Biochemist: The residue that catches my eye is an arginine on a helix of the target, ringed by acidic side chains from the binder. The target is the ribonuclease P protein component from Hyphomicrobiales, and the binder is a nanobody.

Target sequence: MNKPKQILRLRKRAEFLALRNGEKRRGPLFLLEVRERTEEESQTAKIGEKPRAGFTVTKKNGNAVIRNRIRRRLREAVRCHAGRDMAPSTDYVIVAREQALTAPFSRLTEELSRRIKAKGERRGDGKRRTERPESGPVNGK

Starting nanobody: QLQLVESGGGLVQAGGSMRLSCAASRNYDIEEIGWHRQAPGKQRELVAKIDGGNITYADSVKGRFTISRDNTKNTVYLQMNSLKVEDTAVYYCAAEPTTNIQRYWGQGTQVTVSS

Structure prediction before any mutation:
């Protein structure tokens, strides 16, 4: 009986902040931030080559009930479908857009898988001006 | 590995009550924990779960079953009242820890409701 692939959670603010200057892959339901870890980072965290996923759902997406539902939908999409496409030694942050609440679940999983597999956008280039300027740590975590 | 140990199943008459318990490994913080069930020939279905303080019940058990949690012991309970023959199934504890995105399962406990 094969063990399922383990996808770890990003939990610390510093871990999320490390991805802010990394590669970005934009989609209609979310922004995906991607960063390959160094060997030192993986050794310090004692996580091996396991991918990690984090979820950012800001207060602009709604009240706590709404934000928790978006987070649960994204977590489920990763667990059941899109996580199998995640690369080793790589961190991913899924920054929700409000459309993540209402989109059909199949569309959410398809869009996540597509962006996880995609390669193209460069990290840290200056596209920060096209993002909402709201500051701060991961809300609703 | 996160381990889940169920207890409390058995035989009960229709209209009766039963309480299931599930203890999760103490060295894990639990994001989601709850109960699923599987009747012979059917797919496993959600019964009740707690996720970040939010409680969800399957429609078929609302008002009859209550899920609760003892956070100091990493234990979840399922109080089952007004049991029906249709509630007969193997009940599985399931949990997802805060450290990874994976659902872990207990071994299951049989609940049999006789008419």
């Amino acid at each position: 009986m094969n063990k399922p692939k383990q996808i770890l959670r990003l939990r610390k603010r510093a871990e999320f902040l490390a991805l802010r200057n990394g590669e970005k892959r934009r989609g209609p339901l979310f922004l995906l931030e991607v960063r390959e870890r160094t060997e030192e980072e993986s050794q310090t965290a004692k996580i091996g080559e396991k991918p990690r996923a984090g979820f950012t759902v800001t207060k602009k997406n709604g009240n706590a009930v709404i934000r928790n539902r978006i987070r649960r939908r994204l977590r489920e999409a990763v667990r059941c479908h899109a996580g199998r496409d995640m690369a080793p030694s790589t961190d991913y942050v899924i920054v929700a857009r409000e459309q993540a609440l209402t989109a059909p679940f199949s569309r959410l999983t398809e869009e996540l898988s597509r962006r996880i597999k995609a390669k193209g956008e460069r990290r840290g280039d200056g596209k920060r001006r096209t993002e909402r300027p709201e500051s701060g740590p991961v809300n609703g975590k | 590995q996160l381990q889940l140990v169920e207890s409390g199943g058995g035989l009960v008459q229709a209209g009766g009550s039963m309480r299931l318990s599930c203890a999760a490994s103490r060295n894990y913080d639990i994001e989601e924990i709850g109960w699923h069930r599987q009747a012979p020939g059917k797919q496993r279905e959600l019964v009740a779960k707690i996720d970040g303080g939010n409680i969800t019940y399957a429609d078929s058990v609302k008002g009859r079953f209550t899920i609760s949690r003892d956070n100091t012991k990493n234990t979840v309970y399922l109080q089952m009242n007004s049991l029906k023959v249709e509630d007969t199934a193997v009940y599985y504890c399931a949990a997802e820890p805060t450290t990874n995105i994976q659902r872990y399962w207990g071994q299951g406990t049989q609940v049999t409701v006789s008419s």

How do they fit together?

Structural biologist: Every structure and outcome here, however plausible, is computed rather than measured. Numbering runs sequentially along each chain, with no antibody scheme. Your arginine is target R75, which forms salt bridges with nanobody E31 and E32 in CDR1, D51 in CDR2 and E96 in CDR3. CDR3 also runs along the target loop from Q6 to R9, and its I101 rests against target I7, R9, F55, V78 and R79.

Biochemist: With the starting nanobody as the current lead, what does I101Q do?

Structural biologist: It makes a far poorer predicted binder. Besides its side-chain packing, the isoleucine forms a backbone hydrogen bond with target I7. The glutamine variant cannot be placed reliably, so its contacts are unknown. Presumably a polar amide is a poor match for the greasy patch around target I7, F55 and V78.

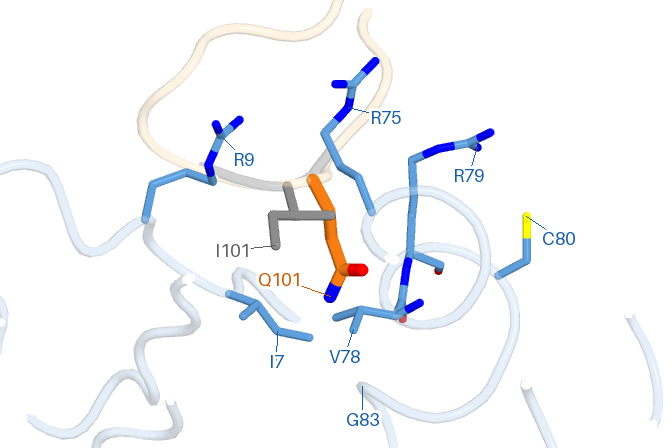
I101Q laid onto the earlier design's pose, with the old side chain gray, the new one orange, and target residues including I7, V78 and R79 blue. Dashes in these pictures mark polar contacts in a single prediction; the text counts only contacts that most of the models share.

Biochemist: What about T99Y together with Q102E?

Structural biologist: The calculation strongly disfavors the pair. In the current lead's CDR3, T99 pairs its backbone with that of target R9, and Q102 hydrogen-bonds to target Q6. No trustworthy pose emerges for the variant, and this comparison alone cannot apportion the blame.

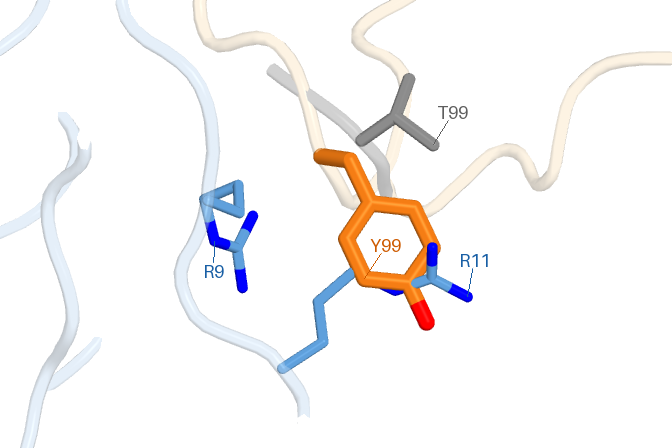
T99Y laid onto the earlier design's pose, beside target R9 and R11.

Biochemist: And E31A, in CDR1?

Structural biologist: That variant is far inferior by the score. E31 forms salt bridges with target R9 and R75 and lies against R75. Alanine has neither the charge nor the reach for that job, a likely explanation, although the new complex is too uncertain to inspect.

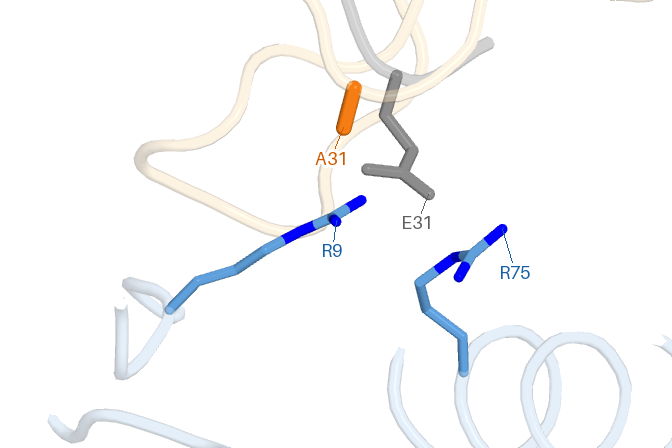
E31A with target R9 and R75.

Biochemist: How does an aromatic ring fare, with I101Y?

Structural biologist: It is about level by the score, so isoleucine stays. Tyrosine keeps the backbone bond and the old packing, adds target L8, A53 and R75, and hydrogen-bonds to the backbone of A53. Nanobody E31, E96 and N100 also gain interactions with target R9. The site apparently has room for a ring, but a longer list of contacts need not bring an advantage.

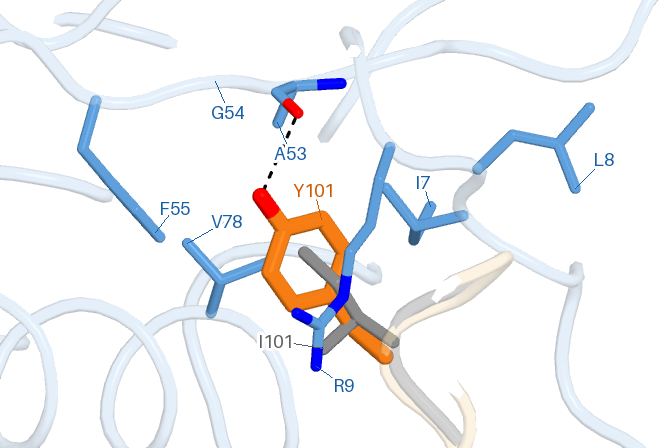
I101Y among target residues including I7, L8, A53 and F55.

Biochemist: What happens in CDR2 with D51L and N54F?

Structural biologist: Together they give a poorer predicted binder. D51 lies against target R72 and forms a salt bridge with R75, while N54 only grazes R72. The variant has no dependable pose. Removing an acid and offering hydrophobic groups to a charged helix could explain the decline, but neither mutation is isolated.

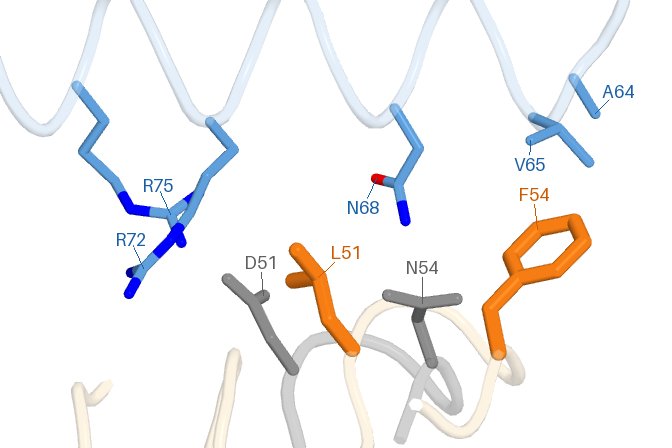
D51L and N54F near target N68, R72 and R75.

Biochemist: Does T98S change anything?

Structural biologist: The calculation has no real preference, and threonine stays. Either side chain at this CDR3 position only brushes target R9 and R11, so the threonine's methyl group seems to contribute little.

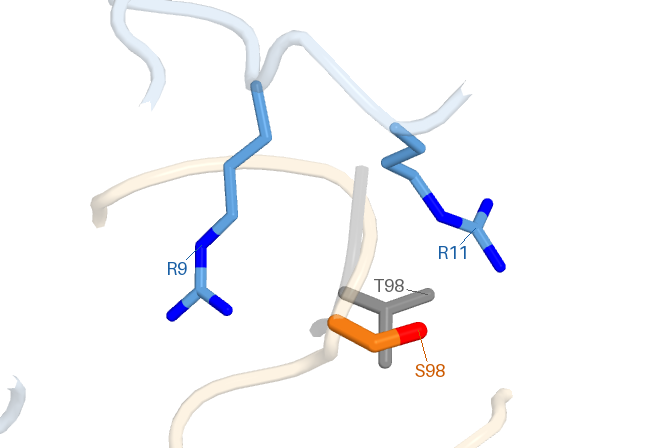
T98S beside target R9 and R11.

Biochemist: What does T99Y do by itself?

Structural biologist: It gives a comparable predicted binder and is not carried forward. The hydrogen bond to target R9 belongs to the backbone and survives the swap. That suggests the large loss with the earlier pair comes from Q102E, either alone or in combination with the tyrosine.

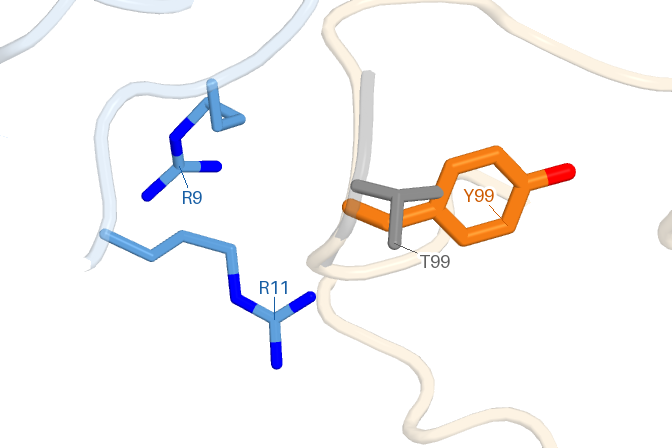
T99Y with target R9 and R11.

Biochemist: And the isomer swap, I101L?

Structural biologist: The calculation favors it, and this variant becomes the current lead. Leucine retains the backbone bond to target I7 and the packing against I7, R9, F55, V78 and R79, and it also reaches R75. Moving the branch one carbon outward may let an equally hydrophobic side chain fit this setting more closely.

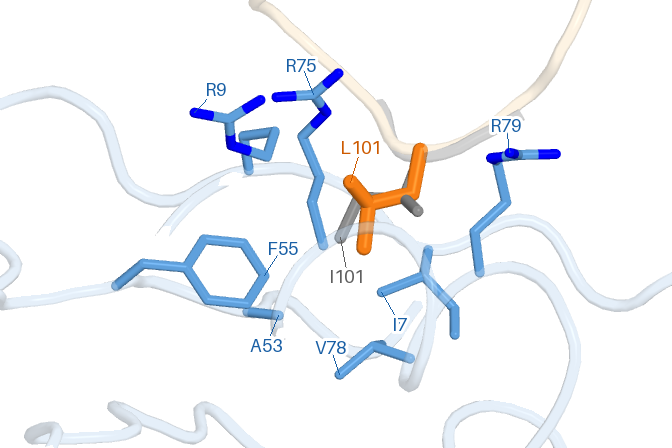
I101L among target residues including I7, F55, R75, V78 and R79.

Biochemist: On that background, how do N54D and N100V fare?

Structural biologist: They make a better predicted binder, and both join the current lead. Nanobody N54 rests against target R72 in the leucine design, and aspartate keeps that contact while adding a salt bridge. In CDR3, N100 touches target L8, whereas valine touches both Q6 and L8. Charge pairing and nonpolar packing could each help, but I cannot divide the credit. Meanwhile, nanobody L101 loses its contact with target R79.

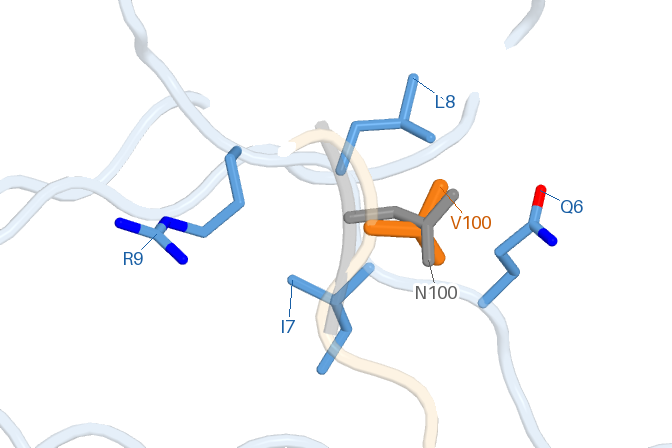
N100V alongside target Q6, I7, L8 and R9.

Biochemist: What is the effect of T98W?

Structural biologist: By the score, it is far inferior. Tryptophan, like threonine, makes only glancing contact with target R9 and R11, so the contacts do not explain the drop. A position that contributes little is not necessarily free to take any side chain.

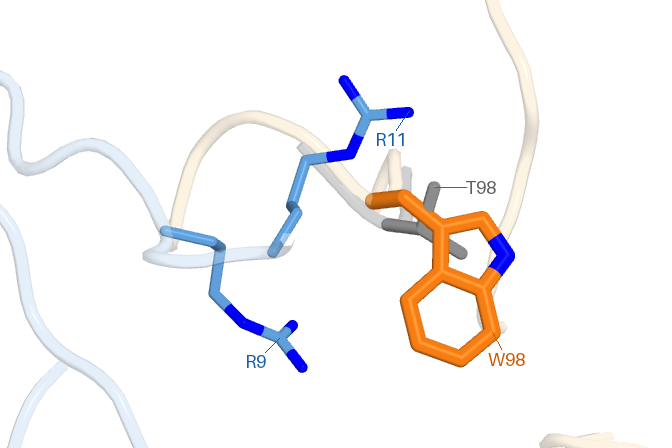
T98W near target R9 and R11.

Biochemist: Suppose the CDR2 acid is lengthened, with D54E?

Structural biologist: The two are about even by the score, and aspartate remains. Glutamate forms salt bridges with target R69 as well as R72, but gives up the packing against R72. Those changes may offset each other, and either acid appears to suit this basic stretch.

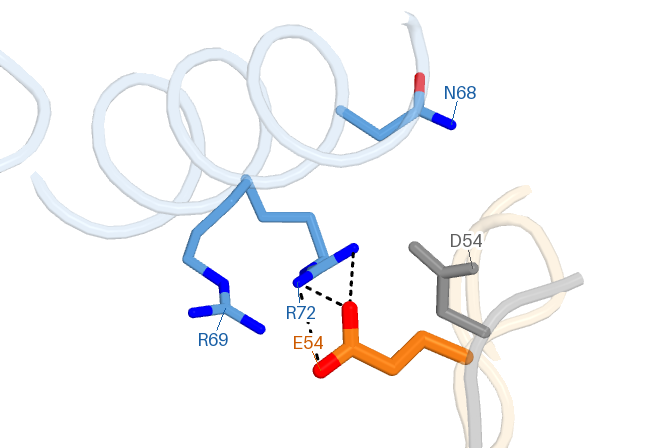
D54E with target N68, R69 and R72.

Biochemist: How about D51K combined with E96D?

Structural biologist: That combination is heavily disfavored by the calculation. Nanobody D51 and E96 both pair with target R75, and E96 also pairs with R79. Lysine would put positive charge among arginines, while the shorter aspartate might struggle to reach its partners. Both ideas are inferences, since the mutations come together and the variant has no reliable placement.

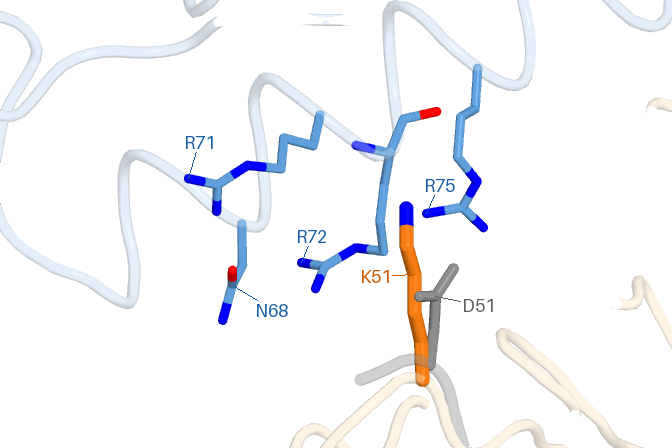
D51K laid onto the earlier design's pose, near target N68, R71, R72 and R75.

Biochemist: And E31R with E32I?

Structural biologist: The result is a much poorer predicted binder. These CDR1 glutamates both form salt bridges with target R75, and E31 also engages R9. The variant removes both acids and adds a positive charge, and its binding geometry is left unresolved. As with E31A, lost charge complementarity is a reasonable reading, though the share due to E32I is unknown.

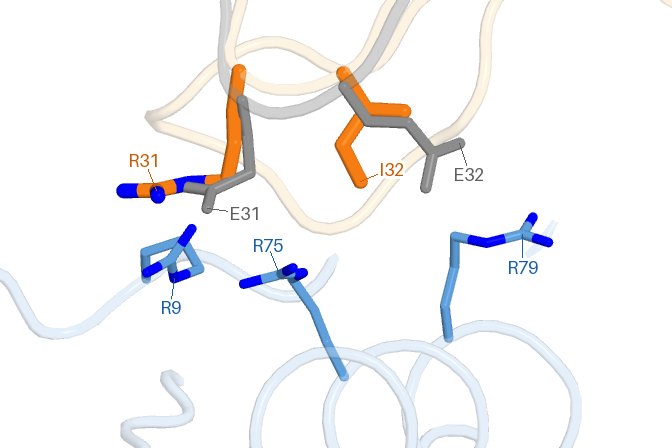
E31R and E32I with target R9, R75 and R79.

Biochemist: In CDR3, what comes of V100F and L101M?

Structural biologist: They fall far below the current lead by the score. Yet phenylalanine touches target Q6 and L8 just as valine does, and methionine keeps leucine's partners. The shifts lie elsewhere. Nanobody Q102 loses its hydrogen bond to target Q6, E31 moves its packing from target R75 to R9, and E96 gains interactions with both arginines. The new shapes may disturb their neighbors, but the contacts give no clear cause.

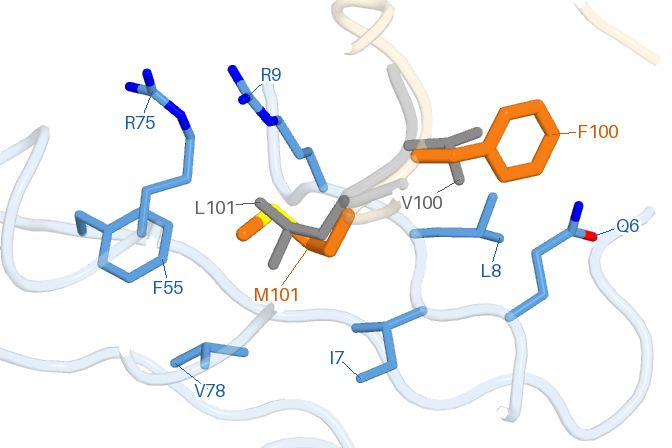
V100F and L101M among target residues including Q6, L8, F55 and V78.

Biochemist: Where does T99R stand?

Structural biologist: The calculation disfavors it sharply. The backbone bond to target R9 persists, and the arginine even adds packing against target R11. Because the bulky tyrosine is tolerated here in an earlier background, I suspect charge more than size: this mutation sets a cation beside the target's own arginines.

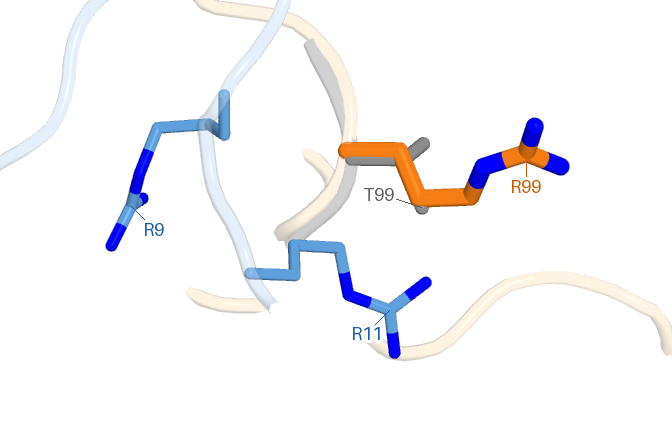
T99R beside target R9 and R11.

Biochemist: What about L101I, now that D54 and V100 are present?

Structural biologist: It is superior by the score and becomes the current lead. Isoleucine keeps the backbone bond to target I7, gives up contact with R75 and recovers the contact with R79. The earlier preference therefore reverses. Leucine is favored when it reaches both arginines, and isoleucine once leucine no longer touches R79, which suggests that the other mutations alter which shape fits.

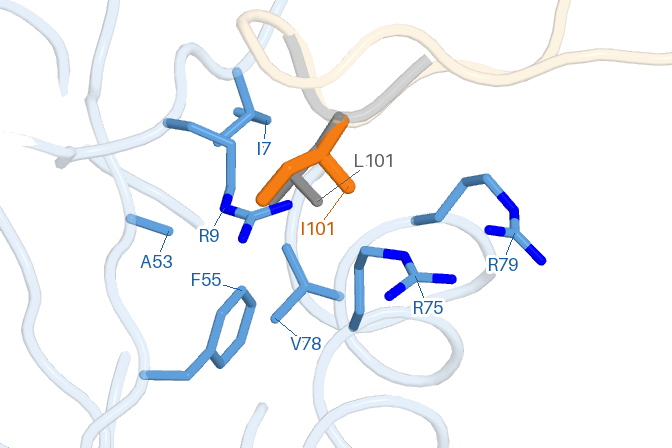
L101I among target residues including I7, F55, R75, V78 and R79.

Biochemist: And I101W?

Structural biologist: Tryptophan yields a far poorer predicted binder. Like tyrosine, it reaches target A53 and hydrogen-bonds to its backbone, but unlike tyrosine it loses R79. Nanobody E31 also loses its salt bridge and packing with target R75, and D51 comes away from target R72. The larger ring may push the interface out of register, at a cost that a new backbone hydrogen bond from nanobody P97 to target R9 does not repay.

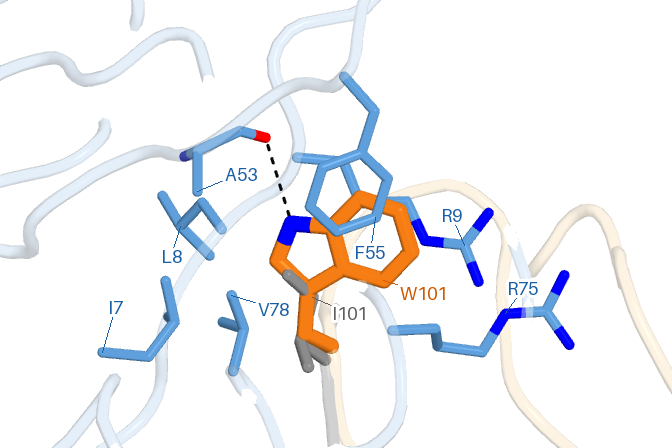
I101W among target residues including I7, A53, F55 and R75.

Biochemist: How does T98Q compare?

Structural biologist: It roughly ties by the score, so threonine is retained. Glutamine turns a marginal contact into a hydrogen bond with target R11. Such a bond may gain little if it merely replaces bonds to water.

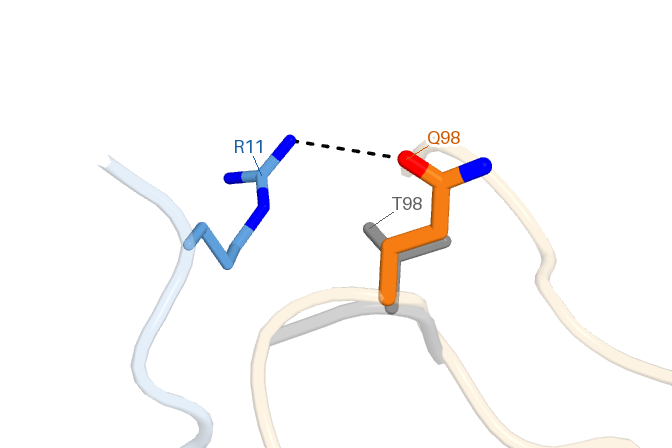
T98Q with target R11.

Biochemist: Which design comes out best overall?

Structural biologist: The one carrying N54D and N100V, with isoleucine back at position 101. It is a far better predicted binder than the start, and its interface is modelled with confidence.

Its sequence: QLQLVESGGGLVQAGGSMRLSCAASRNYDIEEIGWHRQAPGKQRELVAKIDGGDITYADSVKGRFTISRDNTKNTVYLQMNSLKVEDTAVYYCAAEPTTVIQRYWGQGTQVTVSS

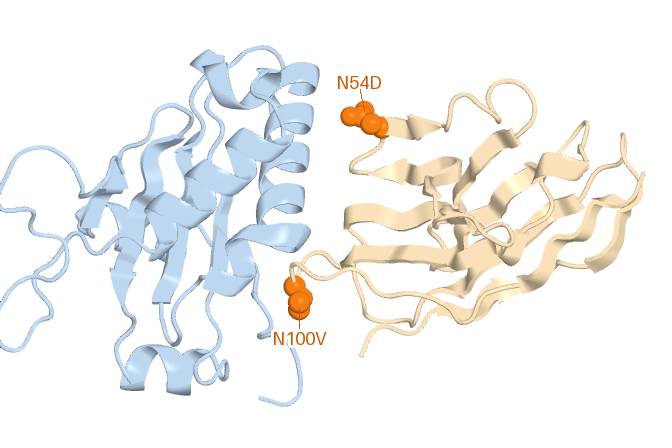
The whole final complex, with the target pale blue, the nanobody pale orange, and the side chains changed by N54D and N100V as orange spheres.

Biochemist: So what does this target want from a binder?

Structural biologist: The predictions favor a hydrophobic anchor supported by acids. The anchor is nanobody position 101, set against target I7, F55 and V78. Isoleucine or leucine serves best, depending on the surrounding sequence, and tyrosine is tolerated in the starting background. The acids are nanobody E31, E32, D51 and E96 around target R75, plus aspartate or glutamate at 54 facing target R72. Along the target loop, the favored design keeps backbone hydrogen bonds from positions 99 and 101, with V100 and Q102 meeting target Q6, though the valine's benefit is seen only together with D54.

The same predictions argue against stripping or reversing those acids, putting glutamine or tryptophan at 101, or placing arginine at 99. They also disfavor V100F with L101M, and probably glutamate at 102. At position 98, they accept threonine, serine or glutamine but not tryptophan, so a modest polar side chain is the choice they support.